# Reading an Interface: A Three-Helix Minibinder on a Clostridial Nucleotidyltransferase Domain

The target is a polymerase beta nucleotidyltransferase domain-containing protein from Clostridia, possibly one domain of a longer chain.

Target sequence: MYKRFTLNEQEKTNISDRIKRLLIERKEISFAYLFGSFVTDPFFRDIDAGVYLQAENMSPKQTLDYELSLGAGLEGEIHYPLDIKVLNYAPVPLCHSASSGVLLFSRNEDMRFEWVERTWDMYLDMEYFLRSNLRDLLLPEEEGTHRDRF

The starting design is a minibinder of 65 residues.

Starting design: HLSEMEQRRLRLIAAVQELHRSGAMSSPKAAKILEKLNDPEITPEIVDAIQGVVDRAEERAAARQ

Predicted complex (target, then binder):
């Protein structure tokens, strides 16, 4: 059974403010979110923080190193397990989850708004594709196709 | 001959696997750390960061006893 933590709303706010203060000192971070079970659930295993970096063309290796180094440093300060996710190259479902979370801070609202719009556009396209394929598997083709009539 | 760094890396791999098996570390976090521990280009700075994460997780697990 996974170890889970529980905190009341004031305790969560205090930790969120601490994370915000630590992250905002890093000028390479354009904006940051808290998300995952820490935000949505009464119990959590770790704290998920998404960061969007000003850096361009980071390799997967550089991204992983950044996430591990920053995460370990923050975890040492806040005393809860914490996982950093670089949003610049993250999969659409993770970006969508982060954008639905709690905004900690933003240095560039135009960049953030563009990222949120792009993320939701891609997420809705993915959801539509999945629903269309599921419908094809489960239901007869009754709408939008008349190929047999041609 | 394994270097001291290679021996440390192997011990961390075993520790992360045990933390995950025991439920003290989540699957996504364990997978990320293990991917990096198996990277031949891992730096001492990243090994130190991972060591810190493992030490804190083991300390939390021990404190529950």
């Amino acid at each position: 059974m996974y170890k889970r933590f529980t905190l009341n709303e004031q305790e969560k706010t205090n930790i969120s403010d601490r994370i915000k203060r630590l992250l905002i000192e890093r000028k390479e971070i354009s904006f940051a979110y808290l998300f995952g079970s820490f935000v949505t659930d009464p119990f959590f295993r770790d704290i998920d923080a998404g960061v969007y970096l000003q850096a361009e063309n980071m390799s997967p290796k550089q991204t992983l190193d950044y996430e591990l180094s920053l995460g370990a440093g923050l975890e040492g300060e806040i005393h809860y397990p914490l996982d950093i996710k670089v949003l610049n190259y993250a999969p659409v479902p993770l970006c969508h989850s982060a954008s639905s979370g709690v905004l900690l801070f933003s240095r560039n609202e135009d960049m953030r708004f563009e990222w949120v719009e792009r993320t939701w556009d891609m997420y809705l396209d993915m959801e539509y594709f999945l629903r269309s394929n599921l419908r094809d598997l489960l239901l007869p083709e009754e709408e939008g196709t008349h190929r047999d009539r041609f | 001959h394994l270097s001291e760094m290679e021996q440390r890396r192997l011990r961390l791999i075993a520790a992360v696997q045990e933390l995950h098996r025991s439920g003290a570390m989540s699957s996504p976090k364990a997978a990320k750390i293990l991917e990096k521990l198996n990277d031949p280009e891992i730096t001492p700075e990243i090994v130190d960061a991972i060591q810190g994460v493992v030490d804190r997780a083991e300390e939390r697990a021990a404190a529950r006893q």

The binder sits against a target helix running from Lys61 to Gly76, the neighboring strand from Leu82 to Lys85, and nearby loops. Its second helix supplies Lys29, Lys32, Glu35 and Lys36. Lys29 pairs with target Glu75, Lys32 with Glu67 and Asp83, and Lys36 with Asp65, while Leu64 and Leu68 offer greasy surface between these charges. The third helix brings Ile46 to Asp65, Val53 to Ala72, and Arg56 and Arg60 to Glu75. Arg64 lies against target Lys3, a like charge. In the loops, Ser26 hydrogen-bonds to Asp46, and the backbone of Gly23 bonds to that of Lys3.

Structures and outcomes alike are computed, not measured: the effect of each change is inferred from the interface score of a structure prediction model. Each step modifies the parent, the best design so far.

## Step 1: Glutamine 7 to glutamate, aspartate 48 to glutamate

Gln7 lies on the first helix and Asp48 on the third. Neither has a steady contact with the target in the parent. With both substitutions, predicted binding is essentially unchanged, and the parent stays as it is. The new glutamates also touch nothing steadily, which fits the flat result.

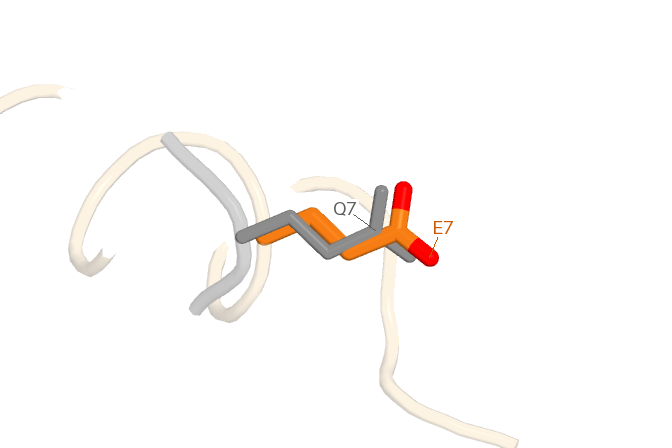
Glutamine 7 to glutamate, with the old side chain in gray and the new one in orange; no target residue (blue) is close enough to be drawn. These views use one predicted model apiece and draw its polar contacts as dashes; the text counts only contacts that most of the models share.

## Step 2: Lysine 36 to arginine, glycine 52 to lysine

Lys36, on the second helix, packs against target Leu64 and Leu68 and forms a salt bridge with Asp65. Gly52, on the third, has no steady contact. The pair is superior by the score and becomes the new parent. Arg36 keeps the salt bridge and extends its packing to Lys61 and Asp65; Lys52 still touches nothing steadily. Binder Ile50 gains Leu68, although Arg56 loses its salt bridge with Glu75. Arginine's larger charged group probably helps it cover more of this surface, but the two substitutions are not separated.

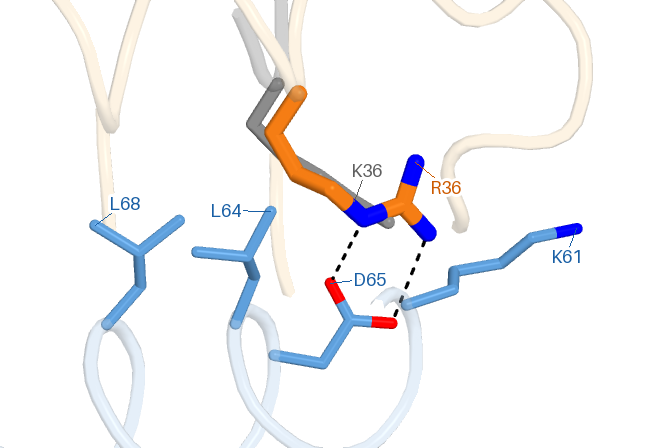
Lysine 36 to arginine, beside target Lys61, Leu64, Asp65 and Leu68.

## Step 3: Glutamate 35 to isoleucine, glutamate 41 to aspartate

Glu35 packs on target Leu64 from the second helix, and Glu41, in the following loop, pairs with Lys61. Together the substitutions rank lower than the parent, which is retained. Asp41 preserves the salt bridge, whereas Ile35 only grazes Leu64. The branched isoleucine may fit less well here, though the pairing leaves that open.

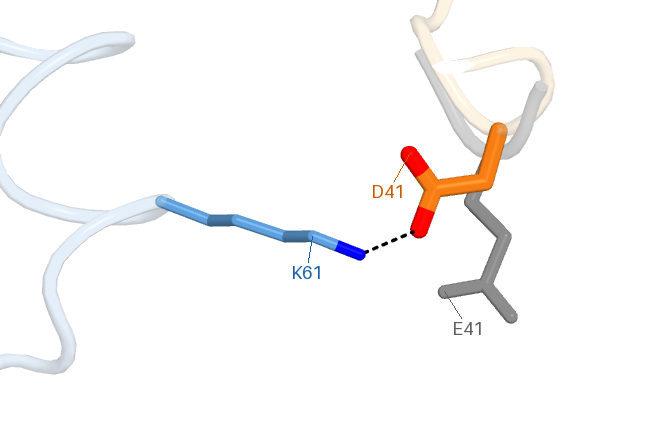
Glutamate 41 to aspartate, beside target Lys61.

## Step 4: Arginine 36 to tyrosine, arginine 64 to glutamate

Arg36 spans Lys61, Leu64, Asp65 and Leu68, with its salt bridge to Asp65. Arg64, near the end of the third helix, packs on Lys3. This double variant strongly underperforms the parent in silico and is dropped. The model no longer places it reliably, so its new contacts cannot be read. Tyrosine is aromatic but uncharged, and losing the charge opposite Asp65 is a likely part of the cost.

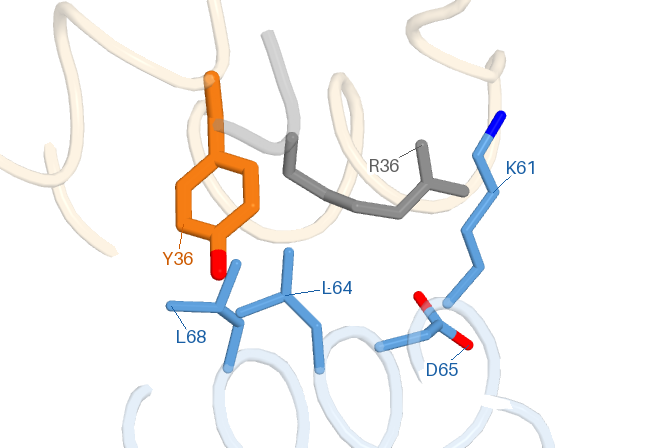
Arginine 36 to tyrosine, beside target Lys61, Leu64, Asp65 and Leu68.

## Step 5: Glycine 23 to lysine, lysine 32 to threonine

Gly23 lies loosely against target Tyr2 and Lys3. Lys32 does much more: it packs on Leu64 and Leu68, pairs with Glu67 and Asp83, and hydrogen-bonds to the backbone of Ile84. The combination is expected to hurt binding badly, and the parent stands. Lys23 gains packing on Met1 and a backbone hydrogen bond with Tyr2, but Thr32 merely brushes Leu64. Lys29 switches its salt bridge from Glu75 to Asp83, and Ser26 loses Asp46. Threonine is probably too short, and lacks the charge, to replace lysine.

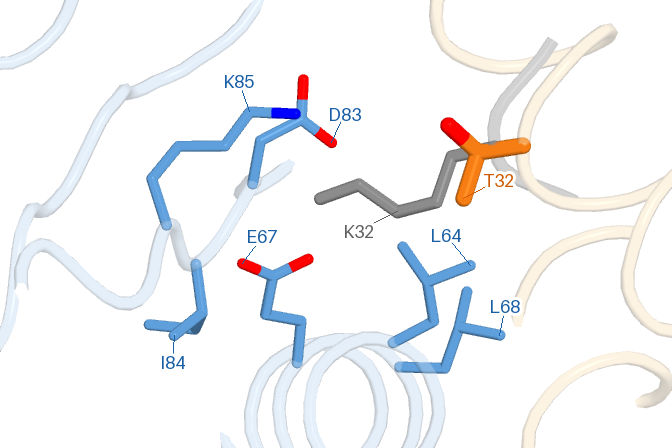
Lysine 32 to threonine, beside target Leu64, Glu67, Leu68, Asp83, Ile84 and Lys85.

## Step 6: Isoleucine 50 to methionine, valine 53 to alanine

Both residues face the target helix from the binder's third helix: Ile50 packs on Leu68, Val53 on Ala72. By the score, the variant is far inferior, and the parent is kept. No trustworthy arrangement emerges for either new side chain. Alanine offers less surface than valine, which may weaken the contact with Ala72; methionine's share remains unknown.

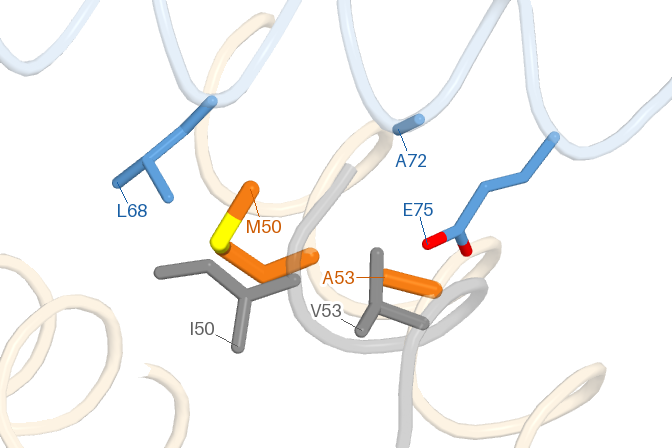
Isoleucine 50 to methionine and valine 53 to alanine, beside target Leu68, Ala72 and Glu75.

## Step 7: Glutamate 35 to leucine, arginine 64 to methionine

Glu35 packs on target Leu64, and Arg64 on Lys3. Predicted binding is reduced when both change, so the parent carries on. Yet Leu35 still packs on Leu64 and Met64 still packs on Lys3. The listed contacts do not explain the decline, nor do they show which substitution matters more.

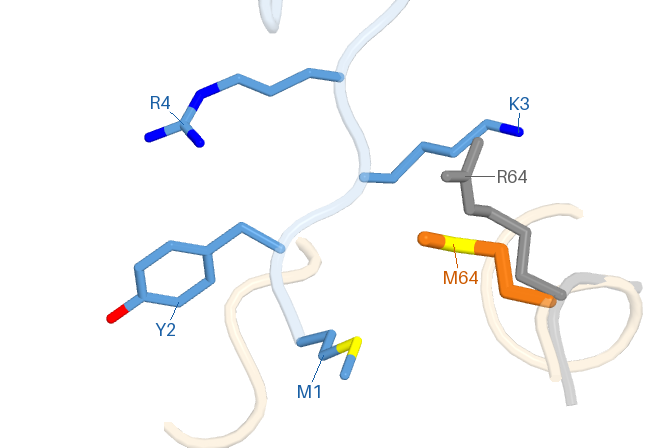
Arginine 64 to methionine, beside target Met1, Tyr2, Lys3 and Arg4.

## Step 8: Lysine 29 to isoleucine, arginine 36 to isoleucine

Lys29 forms a salt bridge with target Glu75 and a side-chain hydrogen bond to the backbone of Leu82. Arg36 pairs with Asp65 and packs along the same target helix. Replacing both ranks the design much lower, and it is not carried forward. The predicted placement becomes unreliable. Isoleucine can offer grease but no charge, so both acidic partners probably go unanswered.

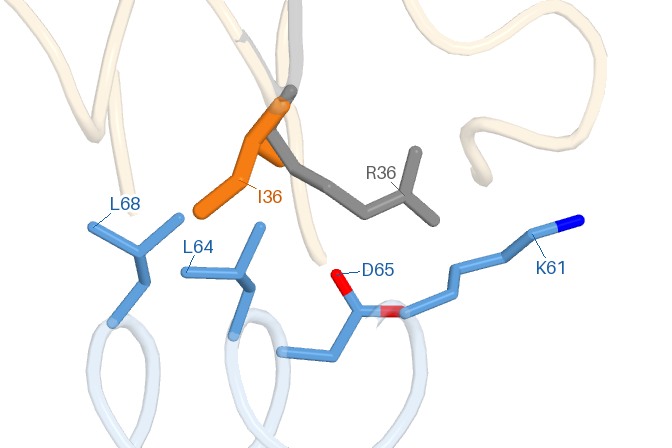
Arginine 36 to isoleucine, the variant laid onto the earlier design's pose, beside target Lys61, Leu64, Asp65 and Leu68.

## Step 9: Arginine 36 to tyrosine, arginine 56 to valine

Arg36 again starts from its salt bridge with target Asp65. Arg56, on the third helix, hydrogen-bonds to the backbone of Ala72 and packs on Glu75. The pair is far inferior by the score, leaving the parent in place. The binder moves to a different site, where Tyr36 packs on Leu124 and Tyr128 and hydrogen-bonds to Asp125, while Val56 meets Val116 and Glu117. Removing two positive charges from an acidic surface plausibly weakens its hold on the original site.

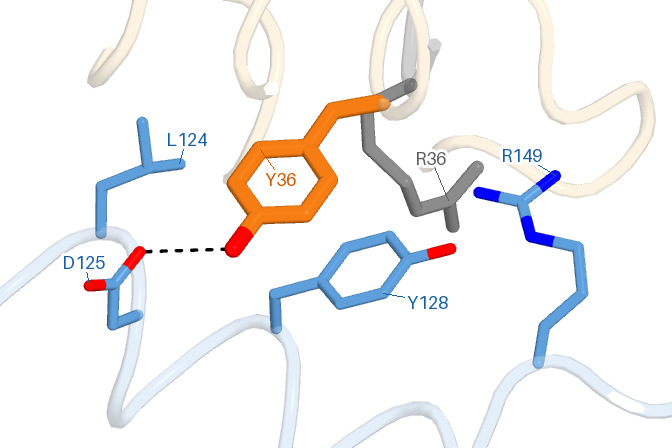
Arginine 36 to tyrosine, the old binder laid onto the new pose, beside target Leu124, Asp125, Tyr128 and Arg149.

## Step 10: Lysine 29 to serine, lysine 32 to arginine

Lys29 serves target Glu75 and the backbone of Leu82; Lys32 serves Glu67, Asp83 and the backbone of Ile84, with Lys85 close by. In silico, the double variant falls far behind the parent, which remains. Its pose is too uncertain to assign new contacts. Serine is short and uncharged, a likely loss near Glu75. Arginine keeps the charge at 32, so the result cannot be pinned on that position.

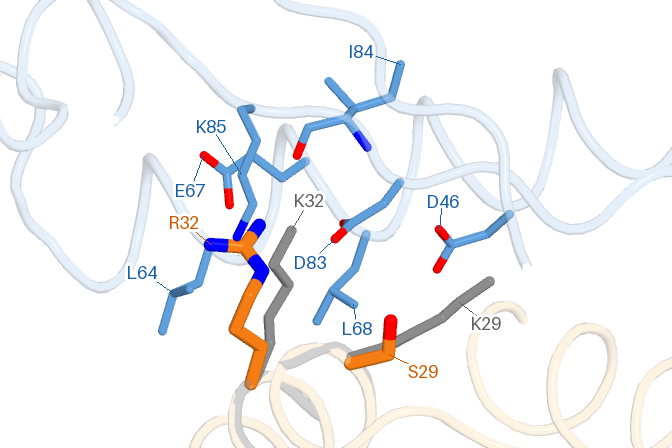
Lysine 29 to serine and lysine 32 to arginine, the variant laid onto the earlier design's pose, beside target Asp46, Leu64, Glu67, Leu68, Asp83, Ile84 and Lys85.

## Step 11: Serine 26 to asparagine, aspartate 39 to tyrosine

These are loop positions: Ser26 hydrogen-bonds to target Asp46, and Asp39 forms a salt bridge with Lys61. Changing both is predicted to be strongly harmful, and the parent continues. Neither replacement can be located with confidence. Tyrosine cannot supply the negative charge that aspartate offers Lys61; whether the slightly larger asparagine also hurts is unresolved.

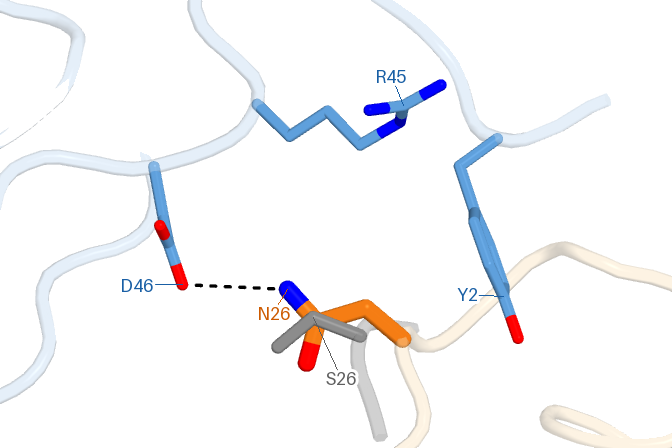
Serine 26 to asparagine, beside target Tyr2, Arg45 and Asp46.

## Step 12: Alanine 49 to glutamate, arginine 56 to glutamine

Ala49 sits lightly over target Leu68, Ser69 and Ala72. One helical turn or so along, Arg56 bonds to the backbone of Ala72 and packs on Glu75. The two substitutions together rank far lower, and the parent is unchanged. The model gives no dependable view of the new side chains. Both changes shift charge the wrong way for a surface containing Glu75, a possible reason for the loss.

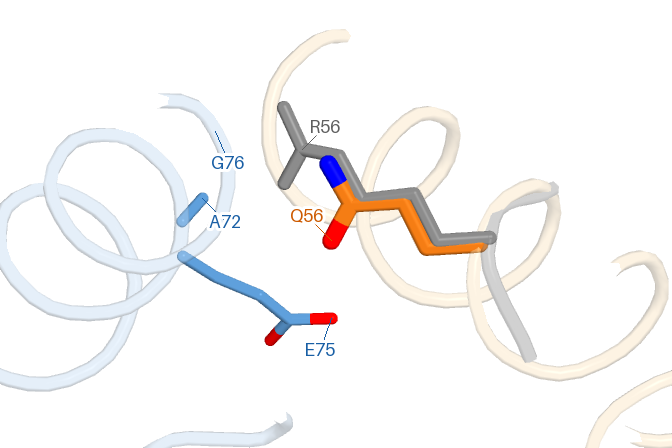
Arginine 56 to glutamine, the variant laid onto the earlier design's pose, beside target Ala72, Glu75 and Gly76.

## Step 13: Valine 53 to alanine, arginine 56 to glutamine

Val53 packs on target Ala72, while Arg56 reaches that residue's backbone and Glu75. Predicted binding is greatly reduced, so the parent is retained. This time the contacts can be read. Gln56 hydrogen-bonds to the backbones of Ala72 and Gly76 and still packs on Glu75; Ala53 touches Ala72 only lightly. Ala49 and Lys52 even gain contacts, with Ser69 and Ala72. Lost charge and lost bulk may contribute, but the contacts alone do not account for so large a drop.

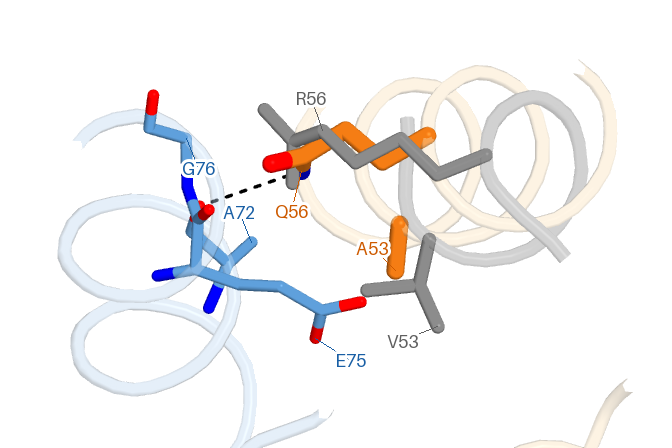
Valine 53 to alanine and arginine 56 to glutamine, beside target Ala72, Glu75 and Gly76.

## Step 14: Alanine 49 to glycine, arginine 60 to histidine

Ala49 rests lightly on the target helix. Arg60 packs on target Phe5 and Pro81 and forms a salt bridge with Glu75. The variant underperforms by a wide margin in silico; the parent stays. Gly49 keeps only a faint touch on Ala72, and His60 slightly touches His79 instead of its former partners. Histidine's shorter side chain probably cannot replace arginine's reach, though glycine may add to the loss.

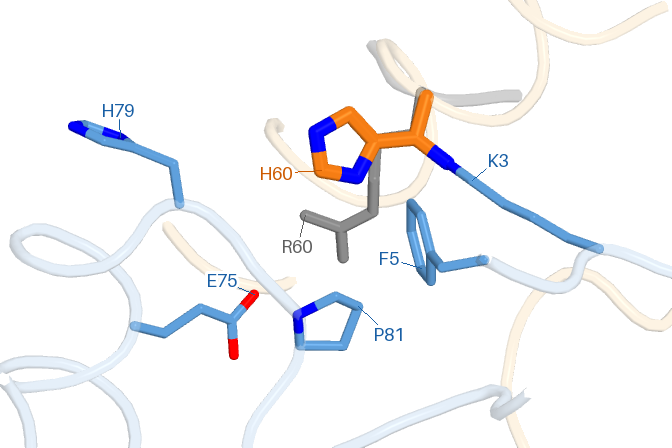
Arginine 60 to histidine, beside target Lys3, Phe5, Glu75, His79 and Pro81.

## Step 15: Glutamate 41 to aspartate, arginine 64 to glutamine

Glu41 pairs with target Lys61, and Arg64 packs on Lys3. This combination outperforms the parent in silico and replaces it. Asp41 retains the salt bridge and adds packing on Lys61. Gln64 still packs on Lys3, now without setting a positive charge beside another, which may help. The individual contributions remain unseparated.

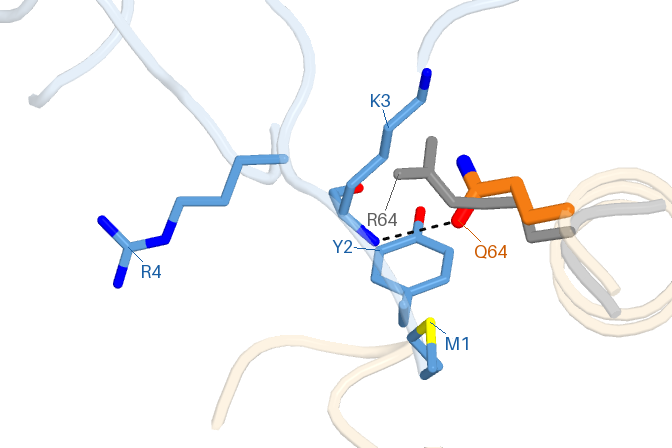
Arginine 64 to glutamine, beside target Met1, Tyr2, Lys3 and Arg4.

## Step 16: Proline 28 to lysine, alanine 49 to aspartate

Pro28, at the start of the second helix, barely meets target Asp83; Ala49 lies lightly on Leu68, Ser69 and Ala72. The new pair is inferior by the score and is set aside. Nevertheless, Lys28 forms salt bridges with the target's Asp48 and Asp83, and Asp49 hydrogen-bonds to Ser69 while packing on Ser69 and Ala72. These added contacts do not explain the lower rank; a charge placed among small, mostly nonpolar neighbors is one possible cost.

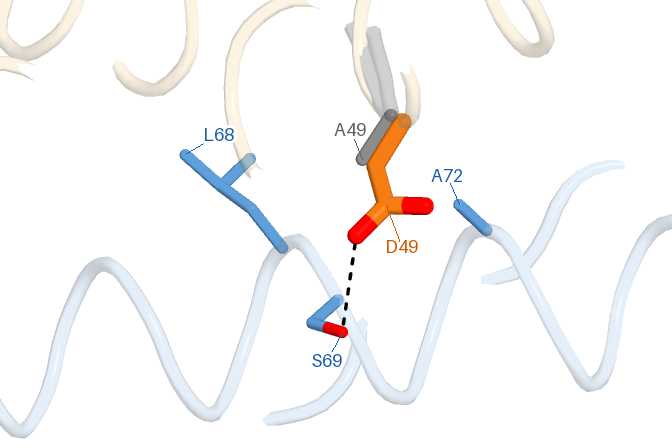
Alanine 49 to aspartate, beside target Leu68, Ser69 and Ala72.

## Step 17: Arginine 36 to proline, arginine 60 to isoleucine

Arg36 holds target Asp65, and Arg60 holds Glu75 while packing on Phe5 and Pro81. Altering both is expected to hurt severely, and the parent survives. No convincing pose is available. Both replacements remove positive charge opposite an acid, and proline also tends to disrupt a helix, so either could contribute.

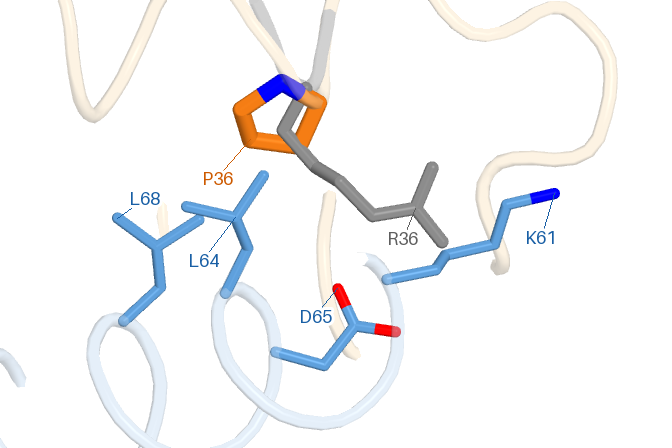
Arginine 36 to proline, the variant laid onto the earlier design's pose, beside target Lys61, Leu64, Asp65 and Leu68.

## The resulting design

The best design is the parent from step 15. It carries lysine 36 to arginine, glycine 52 to lysine, glutamate 41 to aspartate and arginine 64 to glutamine. It ranks far higher than the starting design, with a confidently predicted interface.

Final design: HLSEMEQRRLRLIAAVQELHRSGAMSSPKAAKILERLNDPDITPEIVDAIQKVVDRAEERAAAQQ

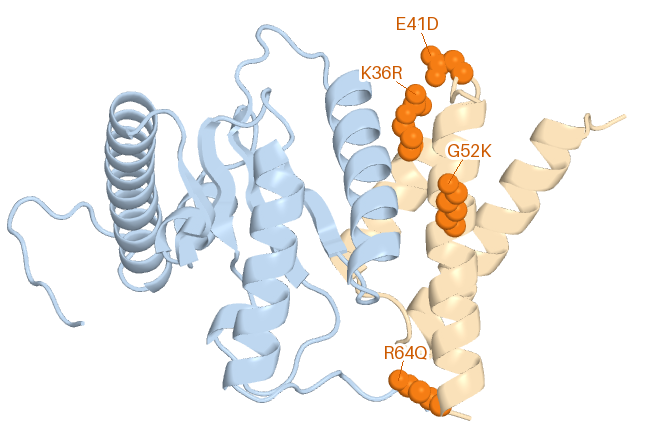
The whole final complex, target in pale blue and binder in pale orange, with the side chains that differ from the start as orange spheres.

## What this target wants from a binder

The predictions favor a row of long, positively charged side chains against the target's acids: Lys29 and Arg60 for Glu75, Lys32 for Glu67 and Asp83, and Arg36 for Asp65. Arg56 belongs beside them, bonding to the backbone of Ala72 and packing on Glu75. Uncharged replacements at these positions appear only in variants that rank far lower, though always with a second substitution. At 32, even arginine appears in such a pair, so lysine is the safer choice.

Near target Lys61 the preference reverses: Asp39 and Asp41 supply negative charge. Between the charged contacts, Ile46, Ile50 and Val53 give modest nonpolar cover over Asp65, Leu68 and Ala72. Ile46 is never varied, but trimming Val53 to alanine accompanies a large loss twice. Ala49 is best left alone, since glycine, aspartate and glutamate all occur in lower-ranking pairs. So do leucine and isoleucine at 35, where glutamate packs on Leu64. In the loop, Ser26 is worth keeping for Asp46.

Beside Lys3, glutamine at 64 is favored within its pair; methionine and glutamate appear in weaker ones. Above all, the predictions advise against trading the cations facing Asp65 and Glu75 for greasy, aromatic or short side chains. New contacts alone are no guarantee of a better rank. Because every step changes two residues, these remain preferences to test, not isolated effects.